Side-chain replacements in a minibinder against a Desulfohalobiaceae thioredoxin

The target is a thioredoxin from Desulfohalobiaceae.

Target sequence: MRTGEHGAEIKDLIASGVTLLDFSASWCGPCKAVEPVIEQLSQSYAGKAVIKKIDIDQHRDLAVQMGIQSVPTLIVFKDGQEKKRLIGAQSKDALQKALDAALS

Starting binder sequence: NEEADLNMTEEEFDRLLDSFMERLGRRIDERLAPEKEEAARPMSRLFLYAVKTRRLARSARLFERLAREAGKPELAELIRETMAEVLAEQ

Here is the predicted structure of the unmutated complex.
């Protein structure tokens, strides 16, 4: 039940509103660069968007279902629809632009 | 050693994949530090391919070969060494 139920919970999470998923892994060196940016954005977008880190080791089936081919990968959803997919470490500005576009 | 995949239970697969990825990541950080950002993509693809196929040893051999073909023999050697070590401790 580890993977299927976690996937259903994440799919419920992205179904409405704006959500940023940060797919990462503990063995991923560049993912460390994204962590402080995600923390800052979580604070800046509180009440506007949900921002969630997804460890692909703990969410193996979801990573496959979403077509993740590398980490870090960041995906912005609006009302269940993928709006932007950003591959590799991203600046705060790049992620803000993606979030703001989905919120507009 | 692809024969190891044929004898691997689901629990053994999960444990060995975790061990393999943790060890490989540490070795990359220690021995290929200038290239560790470039290694993130092939490590991710290896992991996801292994999850999809449930064939850990086969996945490691494939990505060892792909690393050599991409001109990254040091990464290929780390993949090979790490898999051999993980299987030997089984």
């Amino acid at each position: 039940m580890r993977t299927g139920e976690h996937g259903a919970e994440i799919k419920d999470l992205i179904a409405s509103g704006v959500t940023l998923l940060d797919f990462s892994a503990s063995w991923c060196g560049p993912c460390k660069a994204v962590e402080p940016v995600i923390e800052q954005l979580s604070q800046s977008y509180a009440g506007k968007a949900v921002i969630k880190k997804i460890d692909i080791d703990q969410h193996r089936d979801l990573a496959v279902q979403m077509g993740i081919q590398s980490v870090p990968t960041l995906i912005v959803f609006k009302d269940g629809q993928e709006k932007k997919r950003l591959i590799g470490a991203q600046s705060k500005d790049a992620l803000q632009k993606a979030l703001d576009a989905a919120l507009s | 050693n692809e024969e190891a995949d044929l004898n691997m239970t689901e629990e053994e697969f999960d444990r060995l994949l975790d061990s393999f990825m943790e060890r490989l990541g540490r070795r990359i950080d220690e021995r290929l530090a200038p290239e560790k950002e470039e290694a993130a993509r092939p490590m991710s693809r290896l992991f996801l391919y292994a999850v999809k196929t449930r064939r850990l040893a086969r996945s490691a051999r494939l990505f060892e070969r792909l690393a050599r073909e991409a001109g990254k023999p040091e990464l290929a050697e780390l993949i090979r060494e790490t898999m051999a070590e993980v299987l030997a401790e089984q």

All structures and binding effects described here come from computation, and none has been checked by experiment.

The starting binder serves as the reference, and the first step changes its Ala84 to Glu, at a fifth-helix position with no lasting contact to the target. Once this replacement is made, the predicted interaction is essentially preserved. Glu84 also stays clear of the target, which probably explains why the added charge matters little. The reference is unchanged.

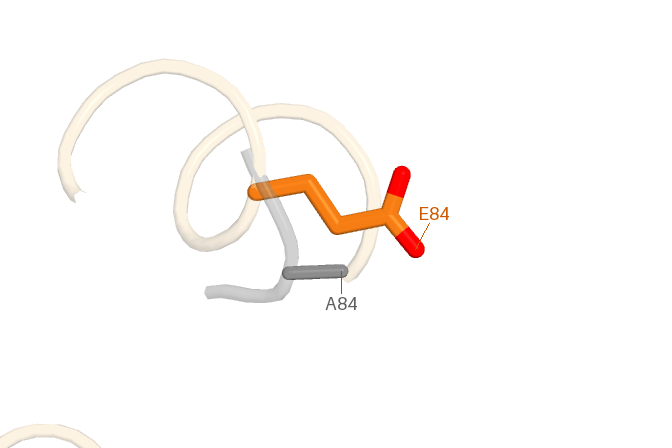
Ala84 to Glu, with no target residue near enough to draw; in the close-ups, old side chains are gray, new ones orange and target residues blue. Each close-up shows one of several predicted models, with close polar atoms joined by dashes; the text goes by what most predictions agree on, which may be fewer bonds.

The next step takes Met21 to Leu in the binder's second helix, where methionine rests against the target's Trp27. I'd call this a loser for predicted binding, and it is dropped. The variant cannot be placed reliably on the target, so its contacts are unknown. Leucine is hydrophobic too, but being shorter and branched, it may follow the indole ring less well than flexible methionine.

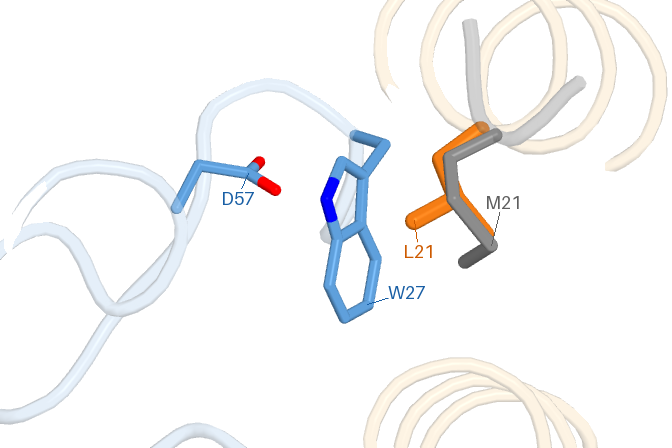
Met21 to Leu, shown with the target's Trp27 and Asp57.

Arg41 to Asn alters a third-helix residue that only grazes the target's Gln69 and Ser70. The prediction classes this mutant as affinity-neutral, so the reference stands. Asn41 still brushes Ser70, suggesting that arginine's length and charge contribute little here.

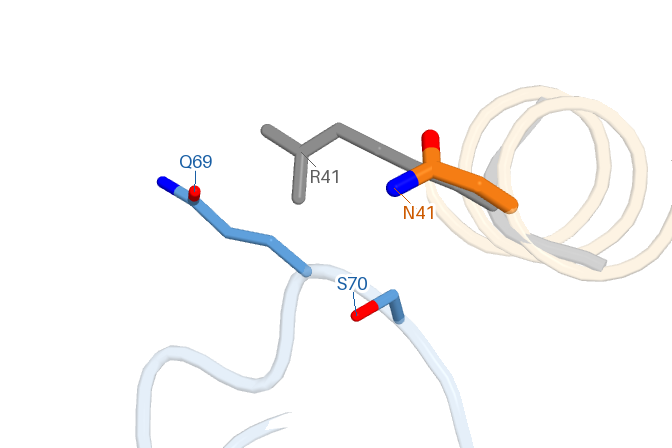
Arg41 to Asn, shown with the target's Gln69 and Ser70.

Glu37 to Arg reverses the charge of a third-helix residue lying against the target's Pro30. Bearing this replacement, the binder is predicted to bind with about the same strength, and Glu37 stays. Arg37 has no persistent contact with the target, so this side chain's touch on the proline seems dispensable.

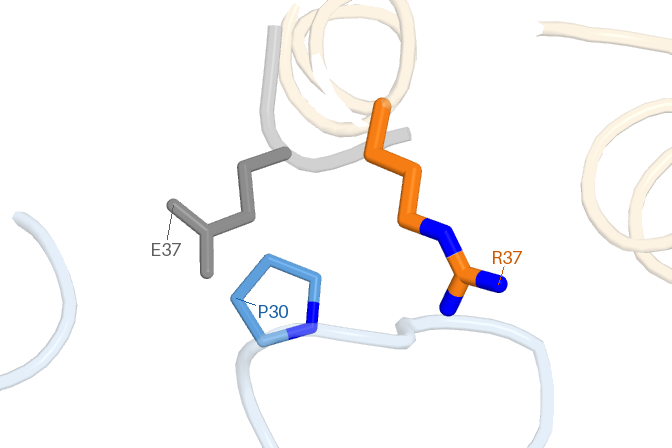
Glu37 to Arg, shown with the target's Pro30.

Lys36 to Asn falls in the loop before the binder's third helix, where lysine makes no regular contact with the target. Once it is made, the modeled interaction is strengthened, and this design becomes the reference. Asn36 does not engage the target either, so contacts cannot explain the gain. Asparagine often caps the start of a helix and might steady this one.

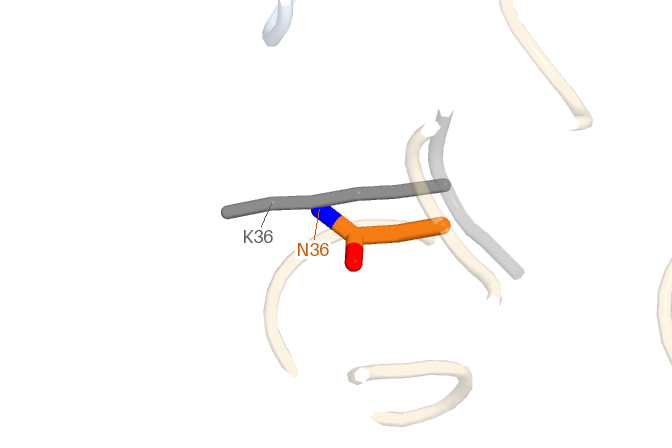
Lys36 to Asn, with no target residue in drawing range.

The following step combines Ala40 to Asp with Val51 to Leu, both in the third helix. Ala40 sits against the target's Pro30, and Val51 against its Arg60. I'd call the pair a heavy loser for predicted binding, and neither is kept. No dependable bound arrangement emerges. Aspartate may pay to bury its charge beside the proline, or leucine may crowd the arginine, but the two effects cannot be separated.

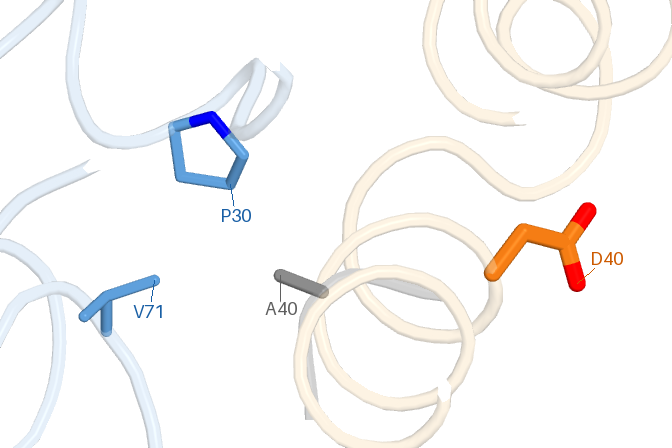
Ala40 to Asp, overlaid on the earlier design's pose, with the target's Pro30 and Val71.

Phe47 to Glu replaces a third-helix ring that nestles among the target's Trp27, Ile56, Asp57 and Arg60. This mutant is classed as strongly affinity-reducing in the prediction and is discarded. Its position on the target becomes uncertain. Glutamate could in principle pair with Arg60, but it probably leaves the hydrophobic surface of Trp27 and Ile56 uncovered while bringing negative charge close to Asp57.

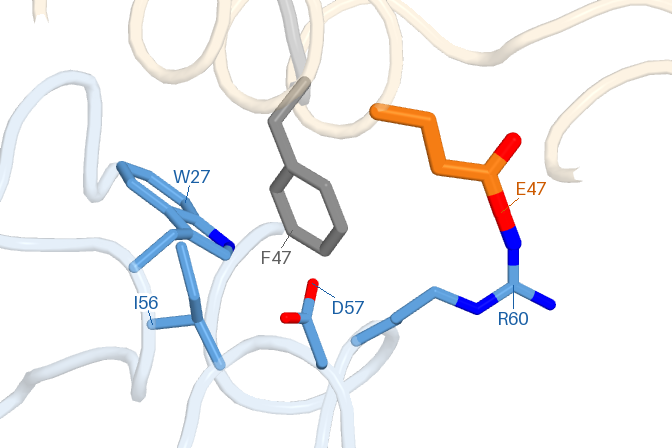
Phe47 to Glu, shown with the target's Trp27, Ile56, Asp57 and Arg60.

Phe63 to Gln lies in the binder's fourth helix, where the ring has no sustained contact with the target. Bearing this replacement, the binder is expected to bind far less strongly, so Phe63 stays. The model no longer settles on a binding mode, and no lost target contact accounts for that. The phenylalanine may help hold the binder's own helices together.

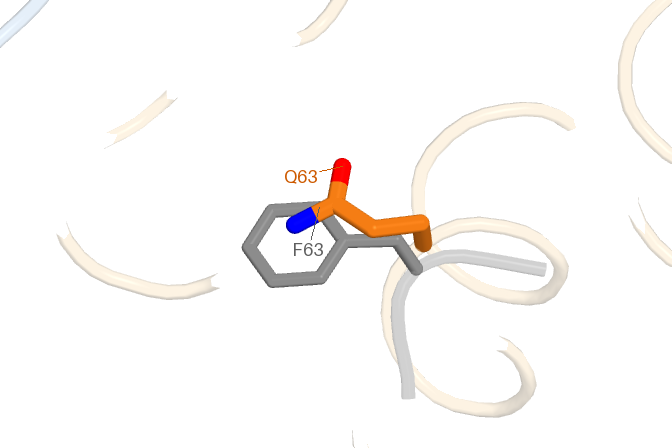
Phe63 to Gln, overlaid on the earlier design's pose, with no target residue close enough to show.

Another step pairs Leu17 to Glu with Met21 to Leu in the second helix. Leu17 leans on the target's Arg60, and Met21 on its Trp27. Once both are made, the predicted interaction is severely undermined, and the pair is rejected. The complex is too uncertain to read contacts from. Leu21 alone was already unfavorable, and the deeper loss suggests that Glu17 adds harm, perhaps because the binder needs nonpolar bulk here more than another acid near Arg60.

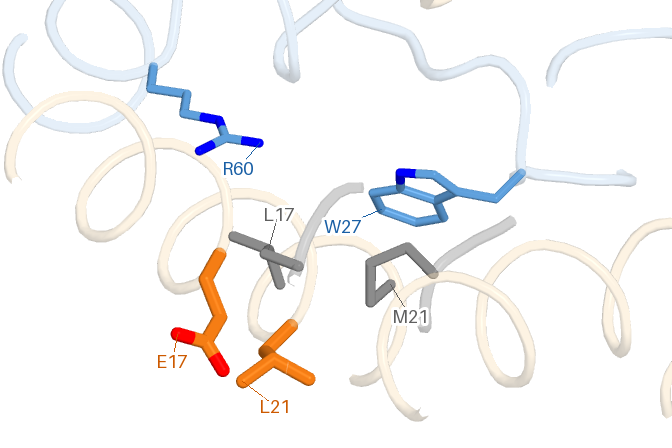
Leu17 to Glu and Met21 to Leu, overlaid on the earlier design's pose, with the target's Trp27 and Arg60.

Ala40 to Leu enlarges the small side chain facing the target's Pro30. I'd call it a loser for modeled binding, and the reference keeps alanine. Leu40 retains the Pro30 contact and also reaches the target's Cys28, so more contact does not guarantee a better design. A wholly nonpolar side chain of this size may sit poorly beside the polar backbone of the target's Val71.

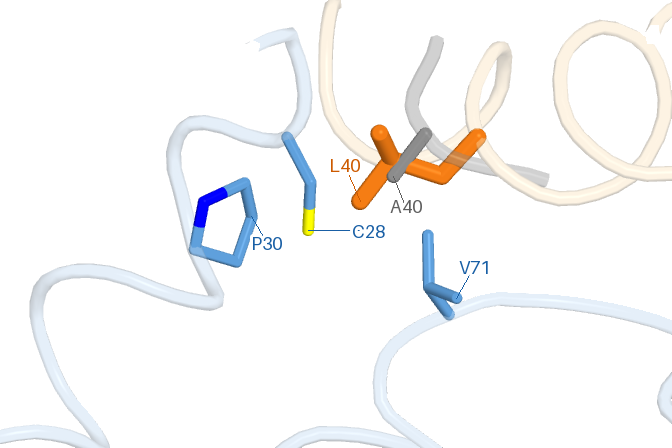
Ala40 to Leu, shown with the target's Cys28, Pro30 and Val71.

Met21 to Gln comes together with Glu22 to Lys. The methionine covers the target's Trp27, while the glutamate just skims its Ser26 and Trp27. The predicted classification is sharply affinity-reducing, and both are left behind. No trustworthy placement on the target is found. Glutamine has roughly methionine's length but a polar tip, which plausibly suits the ring poorly, although Lys22 may share the blame.

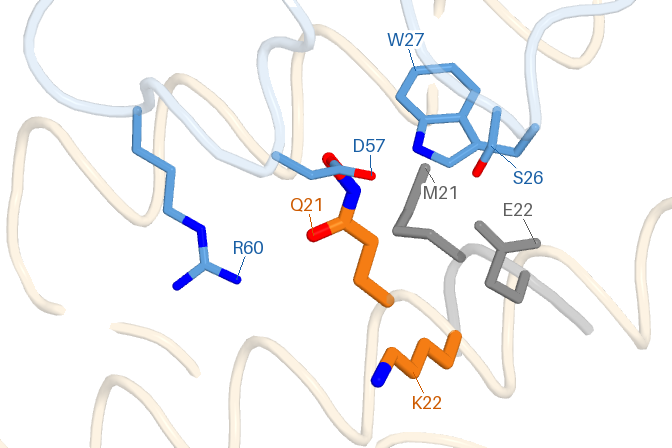
Met21 to Gln and Glu22 to Lys, shown with the target's Ser26, Trp27, Asp57 and Arg60.

Phe47 to Met puts a flexible hydrophobic chain in place of the ring that meets the target's Trp27, Ile56, Asp57 and Arg60. Bearing it, the binder is computed to bind less strongly, and Phe47 is retained. The bound geometry is again unresolved. The loss is milder than with glutamate, which suggests that hydrophobicity does part of the job and a broad, flat ring does the rest.

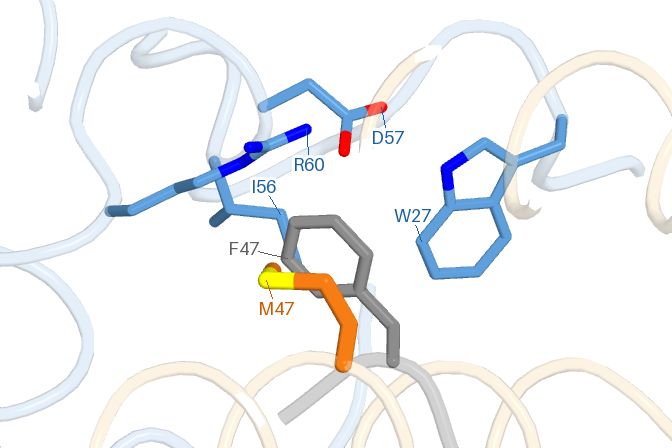
Phe47 to Met, shown with the target's Trp27, Ile56, Asp57 and Arg60.

Glu22 to Tyr is tried alongside Arg45 to His. Glu22 lightly touches the target's Ser26 and Trp27, and Arg45, in the third helix, lightly touches its Gln69. Once the two are made, the predicted interaction remains much as in the reference, which stays in place. Tyr22 has no consistent target contact, while His45 forms a hydrogen bond to the backbone of Gln69. Both positions appear peripheral, though opposing effects could be canceling.

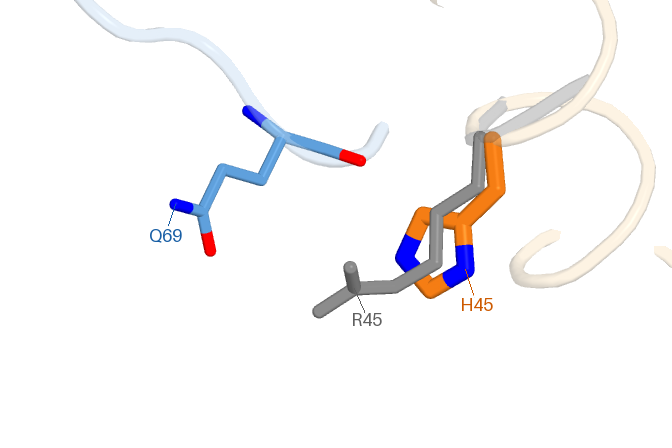
Arg45 to His, shown with the target's Gln69.

Asp14 to Tyr and Glu37 to Gln each remove an acid. Asp14, in the second helix, forms a salt bridge with the target's Arg60, and Glu37 lies against its Pro30. I'd call the combination neutral for predicted binding, and it is not adopted. Tyr14 now rests on Arg60, the binder's Leu17 loses its contact with that arginine, and Gln37 stays on Pro30. A ring against the arginine may roughly make up for the lost interactions.

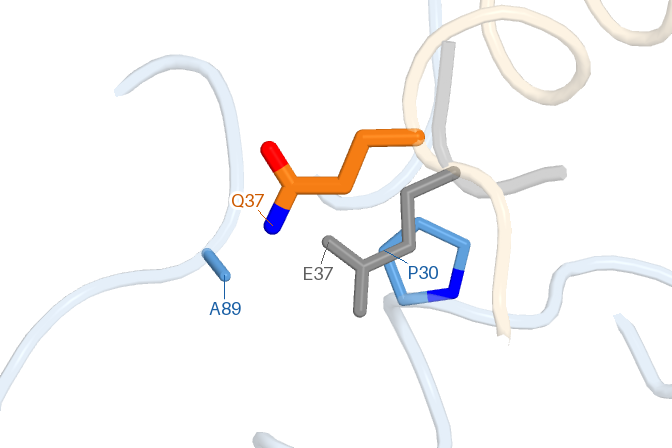
Glu37 to Gln, shown with the target's Pro30 and Ala89.

Ala40 to Asn is combined with Leu48 to Ile in the third helix. Ala40 meets the target's Pro30, and Leu48 its Gln69. The prediction classes this mutant as affinity-enhancing, making it the new reference. Asn40 keeps the Pro30 contact and adds a hydrogen bond to the backbone of the target's Val71, while Ile48 only grazes the target's Ala63 and Ile68. Asparagine is close in size to the leucine and aspartate tried earlier, but its neutral amide can donate a hydrogen bond. That is an appealing explanation, though neither replacement is tested alone.

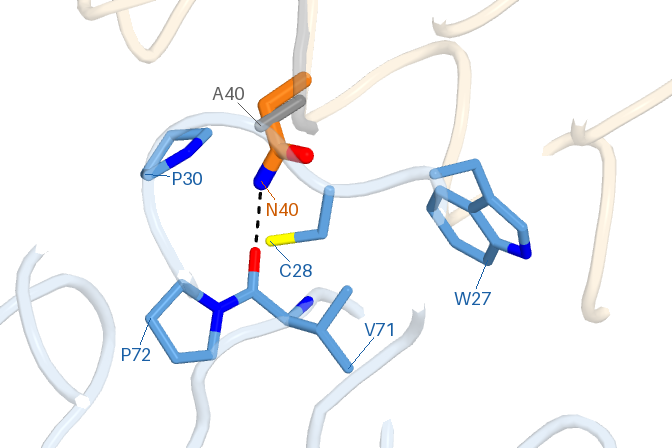
Ala40 to Asn, shown with the target's Trp27, Cys28, Pro30, Val71 and Pro72.

Glu35 to Tyr changes a loop residue beside the binder's Asn36, where glutamate has no stable contact with the target. Bearing this replacement, the binder is predicted to bind more strongly, and the reference now includes it. Tyr35 lies against the target's Gly29 and Lys32. Elsewhere, the binder's Ile48 settles onto the target's Gln69, and its Glu22 comes near the like-charged Asp57 of the target. Glycine leaves its backbone open to a flat ring, so the gain probably comes from covering additional surface.

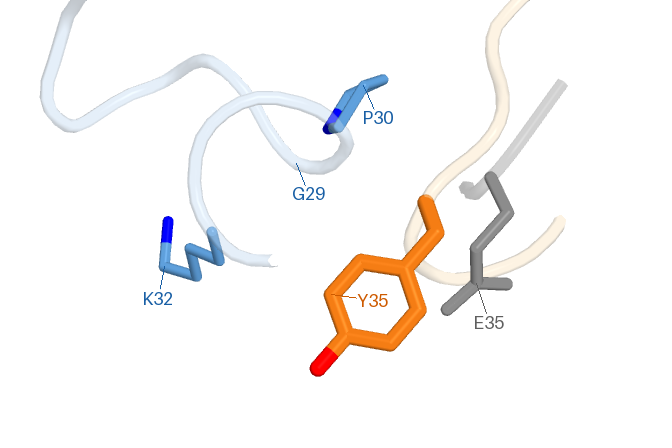
Glu35 to Tyr, shown with the target's Gly29, Pro30 and Lys32.

Thr82 to Ser removes a methyl group in the binder's fifth helix, at a position that makes no enduring contact with the target. Once it is made, the computed interaction is greatly undermined, so Thr82 remains. The variant has no well-defined placement, and interface contacts offer no explanation. The methyl group may support the binder's internal packing.

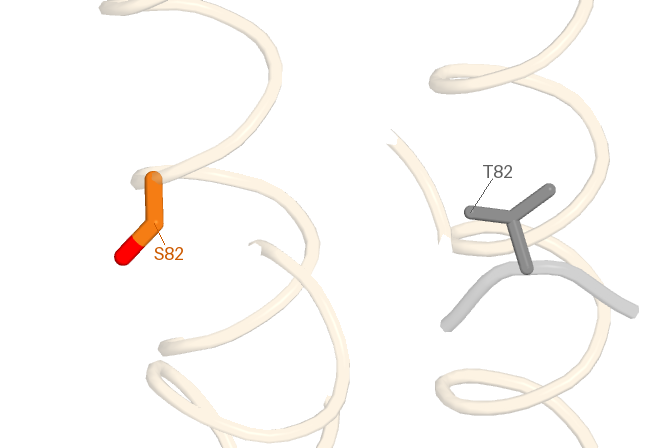
Thr82 to Ser, overlaid on the earlier design's pose, with no target residue near enough to appear.

Met43 to Ala is paired with Lys52 to Arg, both in the third helix. Met43 touches the target's Trp27, and Lys52 its Val64. I'd call the pair a winner for predicted binding, and both enter the reference. Ala43 no longer holds a contact with the target, while Arg52 stays against Val64. The contacts do not show which replacement helps. Trimming Met43 may relieve crowding around Trp27, or arginine may cover the valine better.

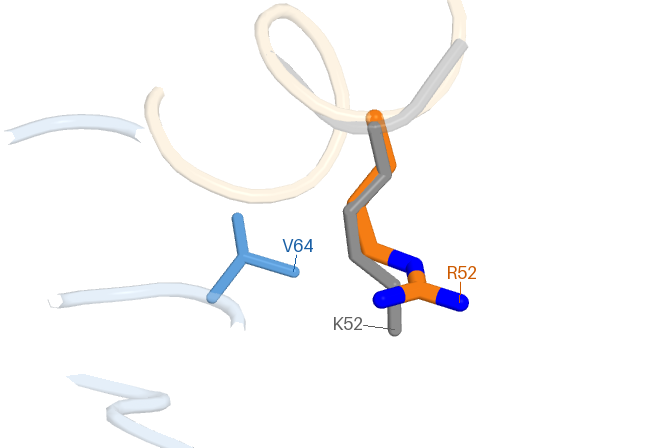
Lys52 to Arg, shown with the target's Val64.

This design is the best overall and is predicted to bind far better than the start, with a confidently modeled interface. It carries Glu35 to Tyr, Lys36 to Asn, Ala40 to Asn, Met43 to Ala, Leu48 to Ile and Lys52 to Arg.

Final binder sequence: NEEADLNMTEEEFDRLLDSFMERLGRRIDERLAPYNEEANRPASRLFIYAVRTRRLARSARLFERLAREAGKPELAELIRETMAEVLAEQ

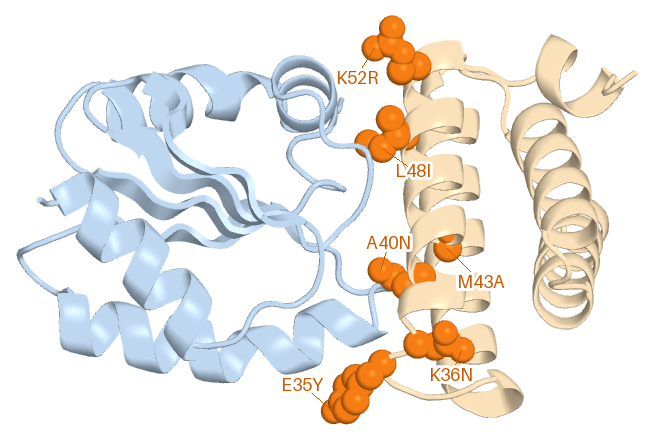
The whole final complex, with the target pale blue, the binder pale orange and side chains that differ from the start as orange spheres.

The predictions favor covering the target's Trp27 with flexible, nonpolar Met21 and aromatic Phe47, which also reaches the target's Ile56, Asp57 and Arg60. That arginine is further surrounded by the binder's nonpolar Leu17 and Val51 and by salt bridges from Asp14 and Asp18. Along the neighboring surface, the favored design has Tyr35 on the target's Gly29, Asn40 against its Pro30, and both Asn40 and Ser44 hydrogen-bonded to its Val71 backbone. Ile48 meets the target's Ile68 and Gln69, Arg52 meets its Val64, and asparagine is preferred at binder position 36 despite making no contact.

Binder positions 37, 41 and 84 appear tolerant, and position 43 can be small, at least alongside Arg52. The predictions argue against leucine at 21 or 40 and against giving up the ring at 47. Glu17, Gln21 and Asp40 are also suspect, though each was tried only in a pair. Finally, the predictions favor keeping the binder's Phe63 and Thr82, which seem to matter without touching the target.